# Mutating a minibinder against an amidohydrolase-related protein

The target is an amidohydrolase-related domain-containing protein from Candidatus Rokubacteria bacterium.

Target sequence: MAAAGGHHVGLATVPLQSPAHAVEELSFAVRSLGLRGAMIDPNAMGRPLGDSAFDPFWKAAADLAAPIVLHPFLLEAVERFGRHYLHNLVGYPFETTLAAGSLILGGTLDRFPSLDVVLVHGGGFLPYHVGRFDRGHTTRPEARSDGASLPSTYLRRFHYDTLVQFTPALAYLVGVAGADRVLLGSDHPFWLGDPEPLRIVREAGLSKTAEAAILGGNAARLFHVKS

Starting binder: SKRERLRELYIKLARLVKEGASDEELDKVLDEIAEVLGEVYGIEIERYSKNPEFMIVKSKKNPFLILIYKDGTLKVWFGPELIEKIRVD

The two are predicted to dock like this:
């Protein structure tokens, strides 16, 4: 369960390792249980989410107007992450970045133009390094995007939470993604409900309109929550 | 057999979720399930989470999912396969 602007939003989970079953479970959750979207791992069985095998799921999510939250979950820590909490501090943003990059480069966002995907931890490293994706697309055949446009043009297609923990980073994120794409987030215990992150939003130097949208308005709109 | 015990534990879990059992009762059954999964399949359950409509049990290392609905339906996936489907009254 997640909270959005003082509201609790129920998010499904689905067996994404089996796309056909994931479609069925998402449909049941949204239509029968009234859940407002789903939270999924940033990969399934090590497969990147931009793999066309997942297209039936992305189609179902788009058709249902059900936003999908990518919640990073490092299944197996690389040994170099074993100290200083680096599996969380580096590994989780890494998984988010990999998944988002896969959706961009795999063409998923073009195939499903109404799809809403939420990237936690401010989109990981993607907003900062998206130019690297453009360079790869331009110069390396193996990095070529299946999408219609340069990777950087897709930054505004995602939604992002505020869990970057550093005011200049949040200001940058709002500047490149748009204030309408940024949602108040919380690490513990549930997404969107923890008021502790409010300070970073208030200190980011945003217009009052942008601040109000980030603190609650955007999430309420995205998850269809009534006030 | 251990596989028969596991199915019995799945049935018990589904009933407890349907009945709205306490977290303590759920944890006890989940510990028993975790023991069998570890012994038979080498699967390590990481944790569970609940909301009013369902309960989820996942593995950290394996593509393993148990989804338990409040209507008494329990499903288990391992990789792409649905390996268990139970409905309790």
């Amino acid at each position: 369960m997640a909270a959005a602007g003082g509201h609790h939003v129920g998010l499904a989970t689905v067996p994404l390792q089996s796309p056909a079953h994931a479609v069925e479970e998402l449909s049941f959750a949204v239509r029968s249980l009234g859940l407002r979207g789903a939270m999924i791992d940033p990969n399934a069985m090590g497969r990147p989410l931009g793999d066309s095998a997942f297209d039936p799921f992305w189609k179902a999510a788009a058709d249902l107007a059900a936003p999908i939250v990518l919640h990073p979950f490092l299944l197996e820590a690389v040994e170099r992450f074993g100290r200083h909490y680096l599996h969380n501090l580096v590994g989780y943003p890494f998984e988010t970045t990999l998944a988002a990059g896969s959706l961009i480069l795999g063409g998923t966002l073009d195939r499903f133009p109404s799809l809403d995907v939420v990237l936690v931890h401010g989109g990981g490293f993607l907003p900062y390094h998206v130019g690297r994706f453009d360079r790869g697309h331009t110069t390396r055949p193996e990095a070529r995007s299946d999408g219609a446009s340069l990777p950087s043009t897709y930054l505004r297609r995602f939604h992002y939470d505020t869990l970057v923990q550093f005011t200049p980073a949040l200001a940058y994120l709002v500047g490149v993604a748009g204030a309408d794409r940024v949602l108040l987030g919380s690490d513990h215990p549930f997404w969107l409900g923890d008021p502790e992150p409010l300070r970073i939003v208030r200190e980011a130097g945003l217009s009052k309109t942008a601040e109000a949208a980030i603190l609650g308005g955007n999430a309420a709109r995205l998850f269809h929550v009534k006030s | 057999s251990k596989r028969e015990r596991l199915r019995e534990l799945y049935i018990k879990l589904a009933r407890l979720v349907k009945e709205g059992a306490s977290d303590e009762e759920l944890d006890k059954v989940l510990d028993e399930i975790a023991e069998v999964l570890g012994e038979v399949y080498g699967i390590e359950i990481e944790r569970y989470s609940k909301n009013p409509e369902f309960m989820i049990v996942k593995s950290k290392k394996n593509p393993f999912l148990i989804l338990i609905y409040k209507d008494g339906t329990l499903k288990v996936w391992f990789g792409p396969e649905l390996i268990e489907k139970i409905r309790v009254d």

Every structure and binding outcome here is computed, and none has been measured.

## E46Q/F54K/W77F/G79N

Judge E46Q/F54K/W77F/G79N against the starting binder, our first reference: does predicted binding drop? Yes, it drops, and the variant cannot be placed reliably on the target.

In the reference, binder F54 rests on target A12, T13 and L35, while binder W77 lies against target P15, H21 and E25 and hydrogen-bonds to H21. Lysine brings charge to a largely nonpolar patch, and phenylalanine lacks tryptophan's hydrogen-bond donor. Binder E46 and G79 make little or no contact, but no single mutation can be blamed. The reference stays.

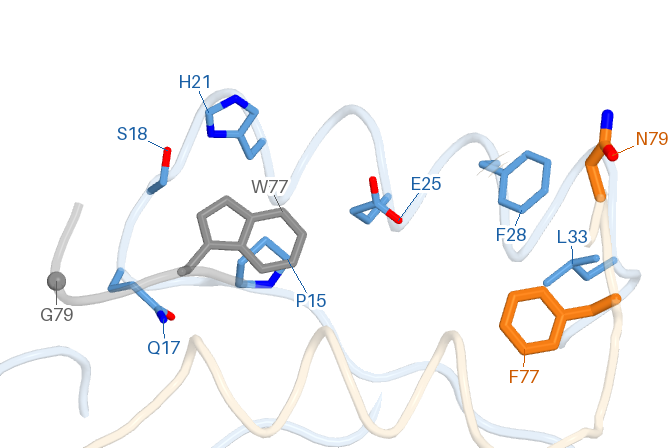
W77F/G79N, laid onto the earlier pose, near target P15, Q17, S18, H21 and E25, with old side chains gray, new ones orange and target residues blue. Each close-up shows one of several predicted models, with close polar atoms joined by dashes; only those that persist from model to model count as bonds in the text.

## K60P

How might K60P affect recognition of the target? Predicted recognition suffers, so the mutation is dropped.

Binder K60 sits in a loop and only grazes target L74 and L75, yet the variant has no dependable pose. Such faint contacts explain little; proline may restrict the loop's shape.

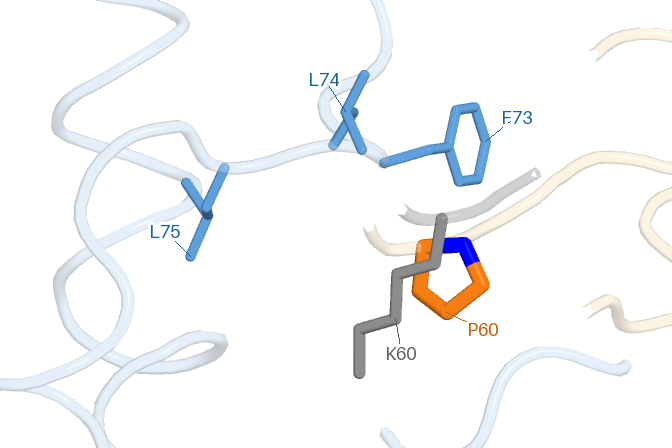
K60P beside target F73, L74 and L75.

## Y69H

Consider Y69H: does it raise, lower or preserve predicted binding? It lowers it, and the docking becomes uncertain.

From the third strand, binder Y69 hydrogen-bonds to target E25 and presses against E25, F28 and L33, all in helices. Histidine is shorter and more polar, so it probably cannot both reach the carboxylate and cover the hydrophobic residues. Y69 stays.

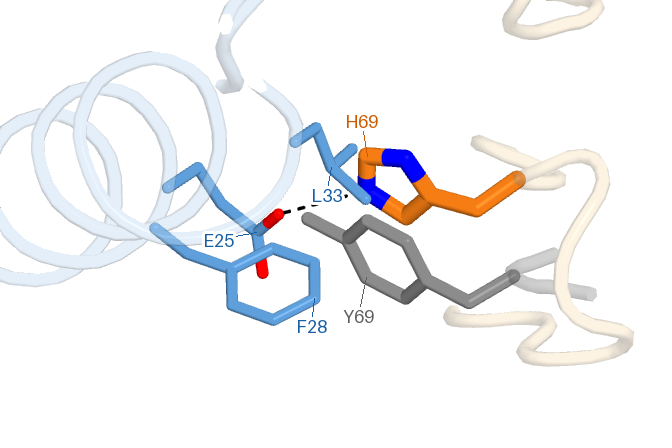
Y69H beside target E25, F28 and L33.

## K58E

Is the K58E variant expected to keep, gain or lose binding? It is likely to lose binding, and no convincing pose emerges.

Binder K58, on the second strand, forms a salt bridge with target D41. Glutamate reverses the charge, presumably turning attraction into repulsion. The reference is unchanged.

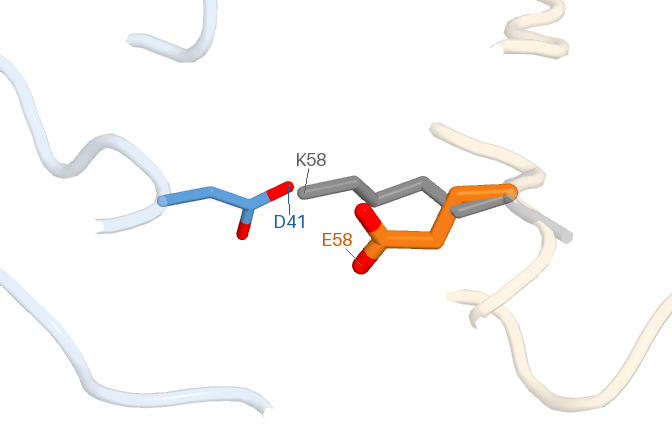
K58E, laid onto the earlier pose, beside target D41.

## I56V

True or false: with I56V, the binder is predicted to bind less well than the reference. False; it is predicted to bind far better.

Both isoleucine and valine at this second-strand position rest on target T13. The new contacts appear elsewhere: binder L67 now reaches T13, and binder K58 meets target F73. Trimming one methyl group may let the sheet settle closer. This variant becomes the reference.

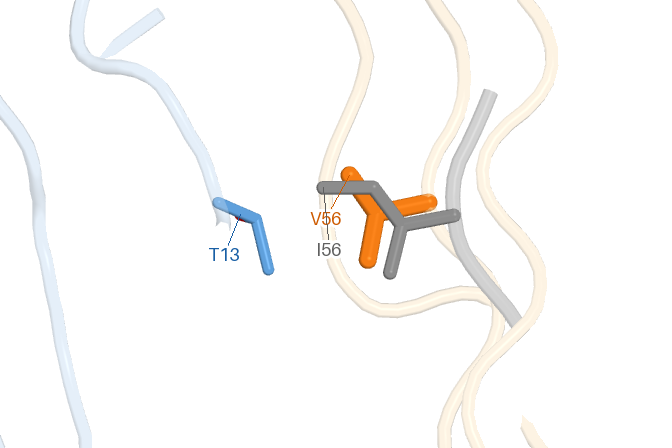
I56V beside target T13.

## E53Y

Now judge E53Y: does predicted binding fall? Yes, sharply, and the mutation is discarded.

Binder E53, in a loop, only brushes target L33. A ring might seem a good partner for leucine, but the variant has no trustworthy pose. The old contact does not explain so large a loss, though tyrosine may be too bulky here.

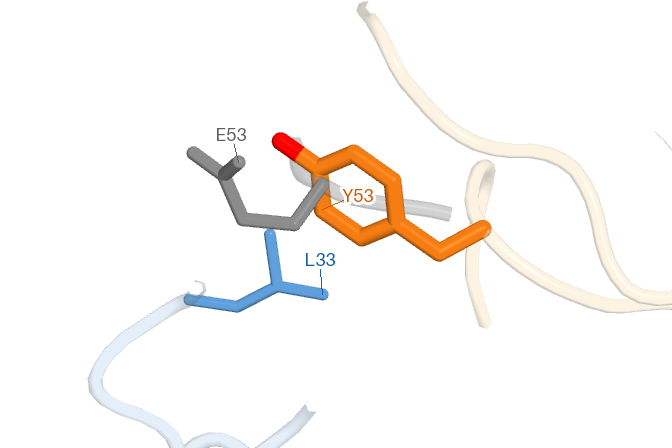
E53Y, laid onto the earlier pose, beside target L33.

## N51D

What does N51D do to recognition of the target? Predicted recognition looks essentially the same.

Binder N51, on the first strand, leans on target M1, whereas aspartate only skims target G10. Neither contact seems to matter much, and the reference keeps N51.

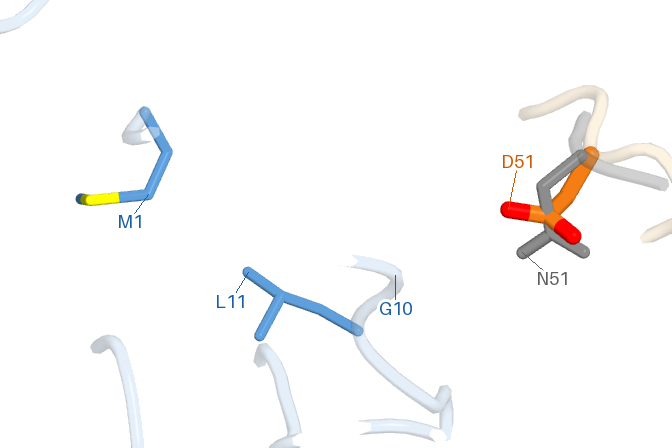
N51D beside target M1, G10 and L11.

## E19S/N51D/E53M/P63G

Consider E19S/N51D/E53M/P63G. Does it raise, lower or preserve modelled binding? It raises it.

Binder M53 settles against target L33, a plausible match for a flexible, nonpolar side chain. On the third strand, binder P63 rests on target M45, while its replacement, glycine, makes a backbone hydrogen bond to target Q17. Binder D51 hydrogen-bonds to the backbone of target M1, and position 19, in the first helix, stays clear of the target.

Elsewhere, binder K60 gains a salt bridge with target D41, while binder E46, Y48 and K58 lose their packing against target F73. N51D is neutral alone, but the credit cannot be assigned to any one mutation. All four enter the new reference.

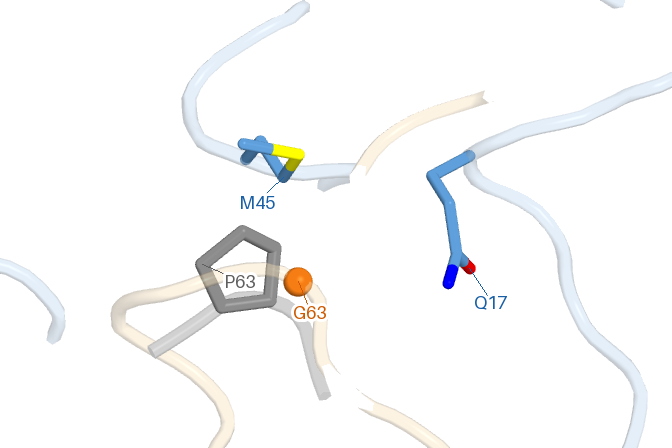
P63G beside target Q17 and M45.

## P80G

Should we expect P80G to keep, gain or lose binding? It is likely to lose binding.

Binder P80 makes a backbone hydrogen bond to target S18, whereas glycine only hovers near Q17 and S18. Proline's rigid ring probably holds this loop in position for that bond, so P80 is retained.

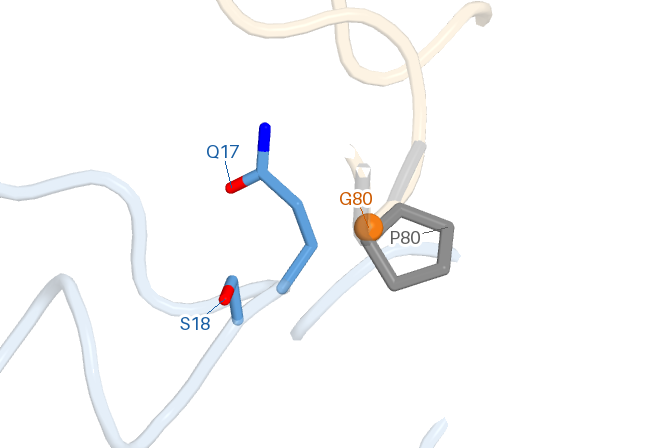
P80G beside target Q17 and S18.

## E46Q/K75L/G79Y/P80L

True or false: E46Q/K75L/G79Y/P80L weakens predicted binding. True, and by a wide margin, leaving no reliable pose.

Leucine cannot replace the salt bridge from binder K75 to target E25. Binder G79 and P80 make backbone hydrogen bonds to target Q17 and S18, which bulky replacements may disturb. Binder E46 has only a glancing contact with target F73. These effects cannot be separated, and the reference stands.

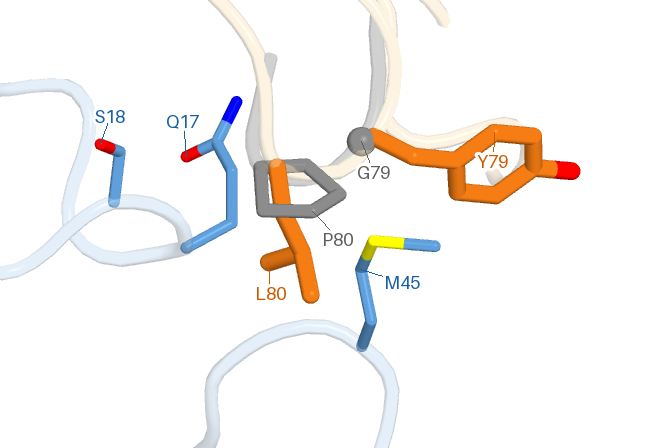
G79Y/P80L, laid onto the earlier pose, near target Q17, S18 and M45.

## P52K/K60P/G79N/L82R

Judge P52K/K60P/G79N/L82R: does predicted binding drop? Yes, it drops steeply, and the binder's placement is uncertain.

Binder K60 now lies against target F73 and pairs its charge with target D41, a salt bridge that proline cannot make. G79N alters the loop that bonds to target Q17. Binder P52 and L82 only graze target M1 and H21, respectively. K60P is a suspect, having already hurt alone, but the others may contribute. None is kept.

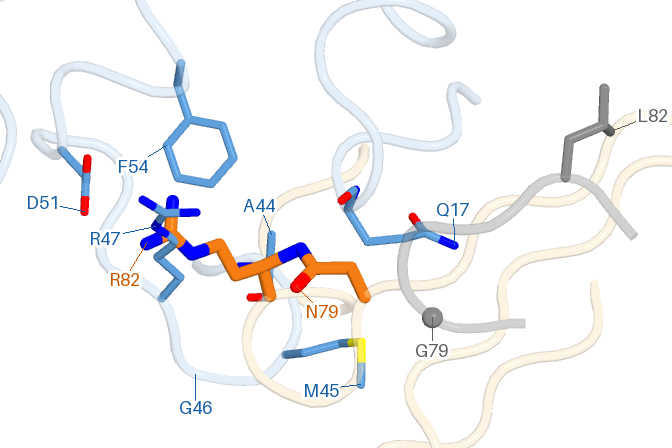
G79N/L82R, laid onto the earlier pose, near target Q17, A44, M45, G46 and R47.

## V56S

And how does V56S affect recognition? Predicted recognition improves.

Like valine, binder S56 sits against target T13. Binder F54 gains contact with target L11, although binder D51 loses its hydrogen bond to target M1. As with I56V, a smaller side chain may let neighbouring residues fit better. This variant is the new reference.

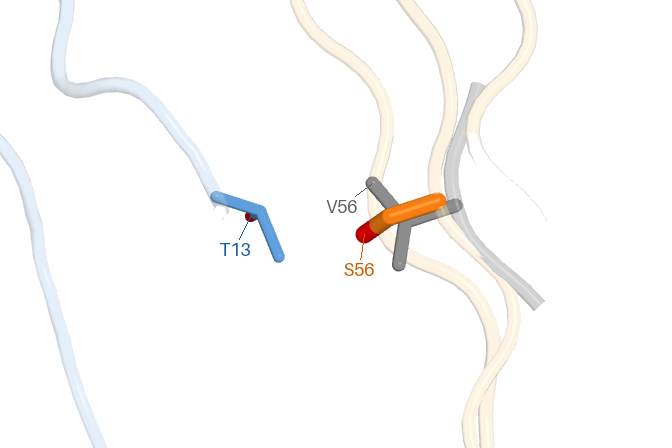
V56S beside target T13.

## D51N/S56G/K58M/W77F

Consider D51N/S56G/K58M/W77F: is predicted binding raised, lowered or preserved? It is lowered.

Binder G56 has no steady hold on target T13, and M58 gives up the salt bridge with target D41. Binder F77 still covers target P15, H21 and E25, but loses the hydrogen bond to H21. Position 51 remains peripheral, and binder L65 gains contact with target V14. Any of the losses could matter, and the reference stays.

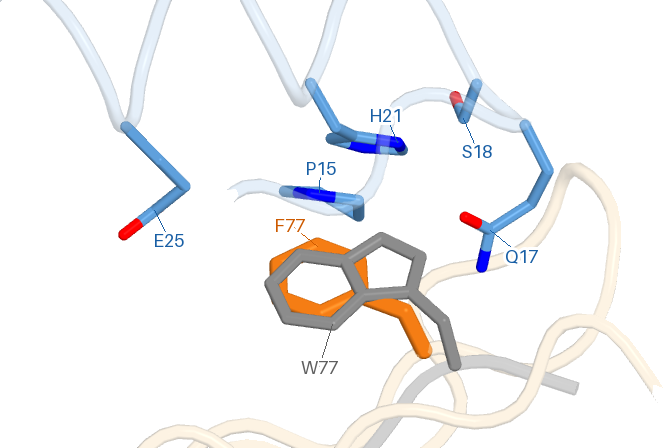
W77F beside target P15, Q17, S18, H21 and E25.

## K58R

Would K58R be expected to keep, gain or lose binding? It is likely to keep it.

Arginine preserves the salt bridge with target D41. Alongside K58E, this suggests that positive charge matters more here than side-chain shape. With no clear gain, the reference keeps K58.

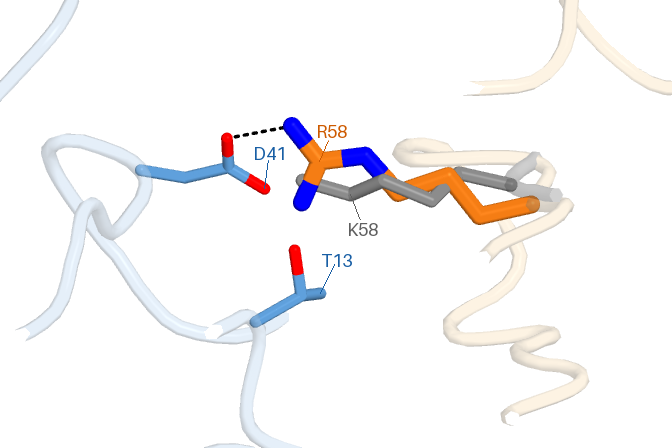
K58R beside target T13 and D41.

## L65N

True or false: with L65N, predicted binding falls below that of the reference. True, it falls far below.

Binder L65, on the third strand, nestles against target T13 and P15. Asparagine keeps the P15 contact and adds a hydrogen bond to target Q17, but loses T13. The new bond apparently cannot make up for the lost hydrophobic packing, so L65 stays.

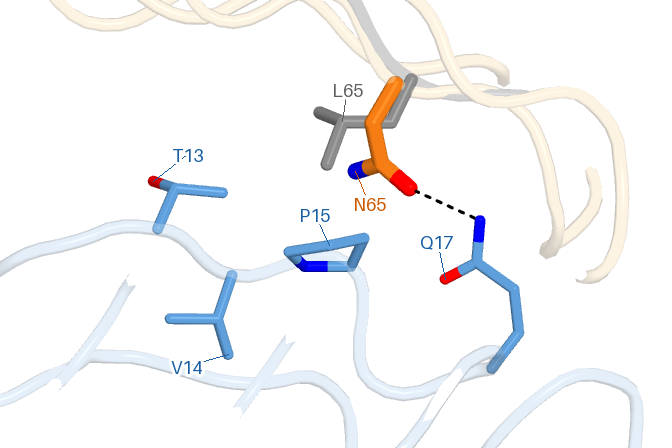
L65N beside target T13, V14, P15 and Q17.

## What the predictions favor

The best design carries E19S/N51D/E53M/I56S/P63G. It has a confidently modelled interface and is predicted to bind far better than the start.

Final binder: SKRERLRELYIKLARLVKSGASDEELDKVLDEIAEVLGEVYGIEIERYSKDPMFMSVKSKKNGFLILIYKDGTLKVWFGPELIEKIRVD

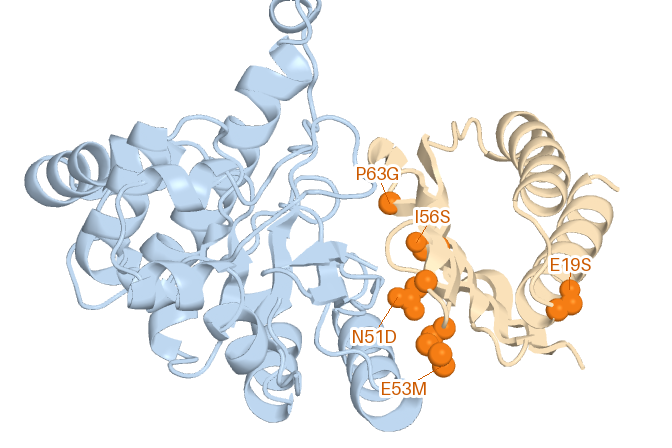
The whole final complex, with the target pale blue, the binder pale orange and side chains that differ from the start as orange spheres.

The predictions favor a sheet that covers the target loop from L11 to P15 with hydrophobic side chains at binder F54, L65 and L67, and a small one, best of all serine, at position 56. Against the target's helices, they favor binder Y69 and W77, which combine aromatic packing with hydrogen bonds to E25 and H21, respectively. Positive charges at binder 58 and 60 meet target D41, and binder K75 meets E25. Binder G63, G79 and P80 supply backbone hydrogen bonds to target Q17 and S18, and binder M53 covers target L33, though of these only P80 is changed in isolation.

The single mutations to avoid in the binder are tyrosine at 53, a negative charge at 58, proline at 60, polar asparagine at 65, histidine at 69 and glycine at 80.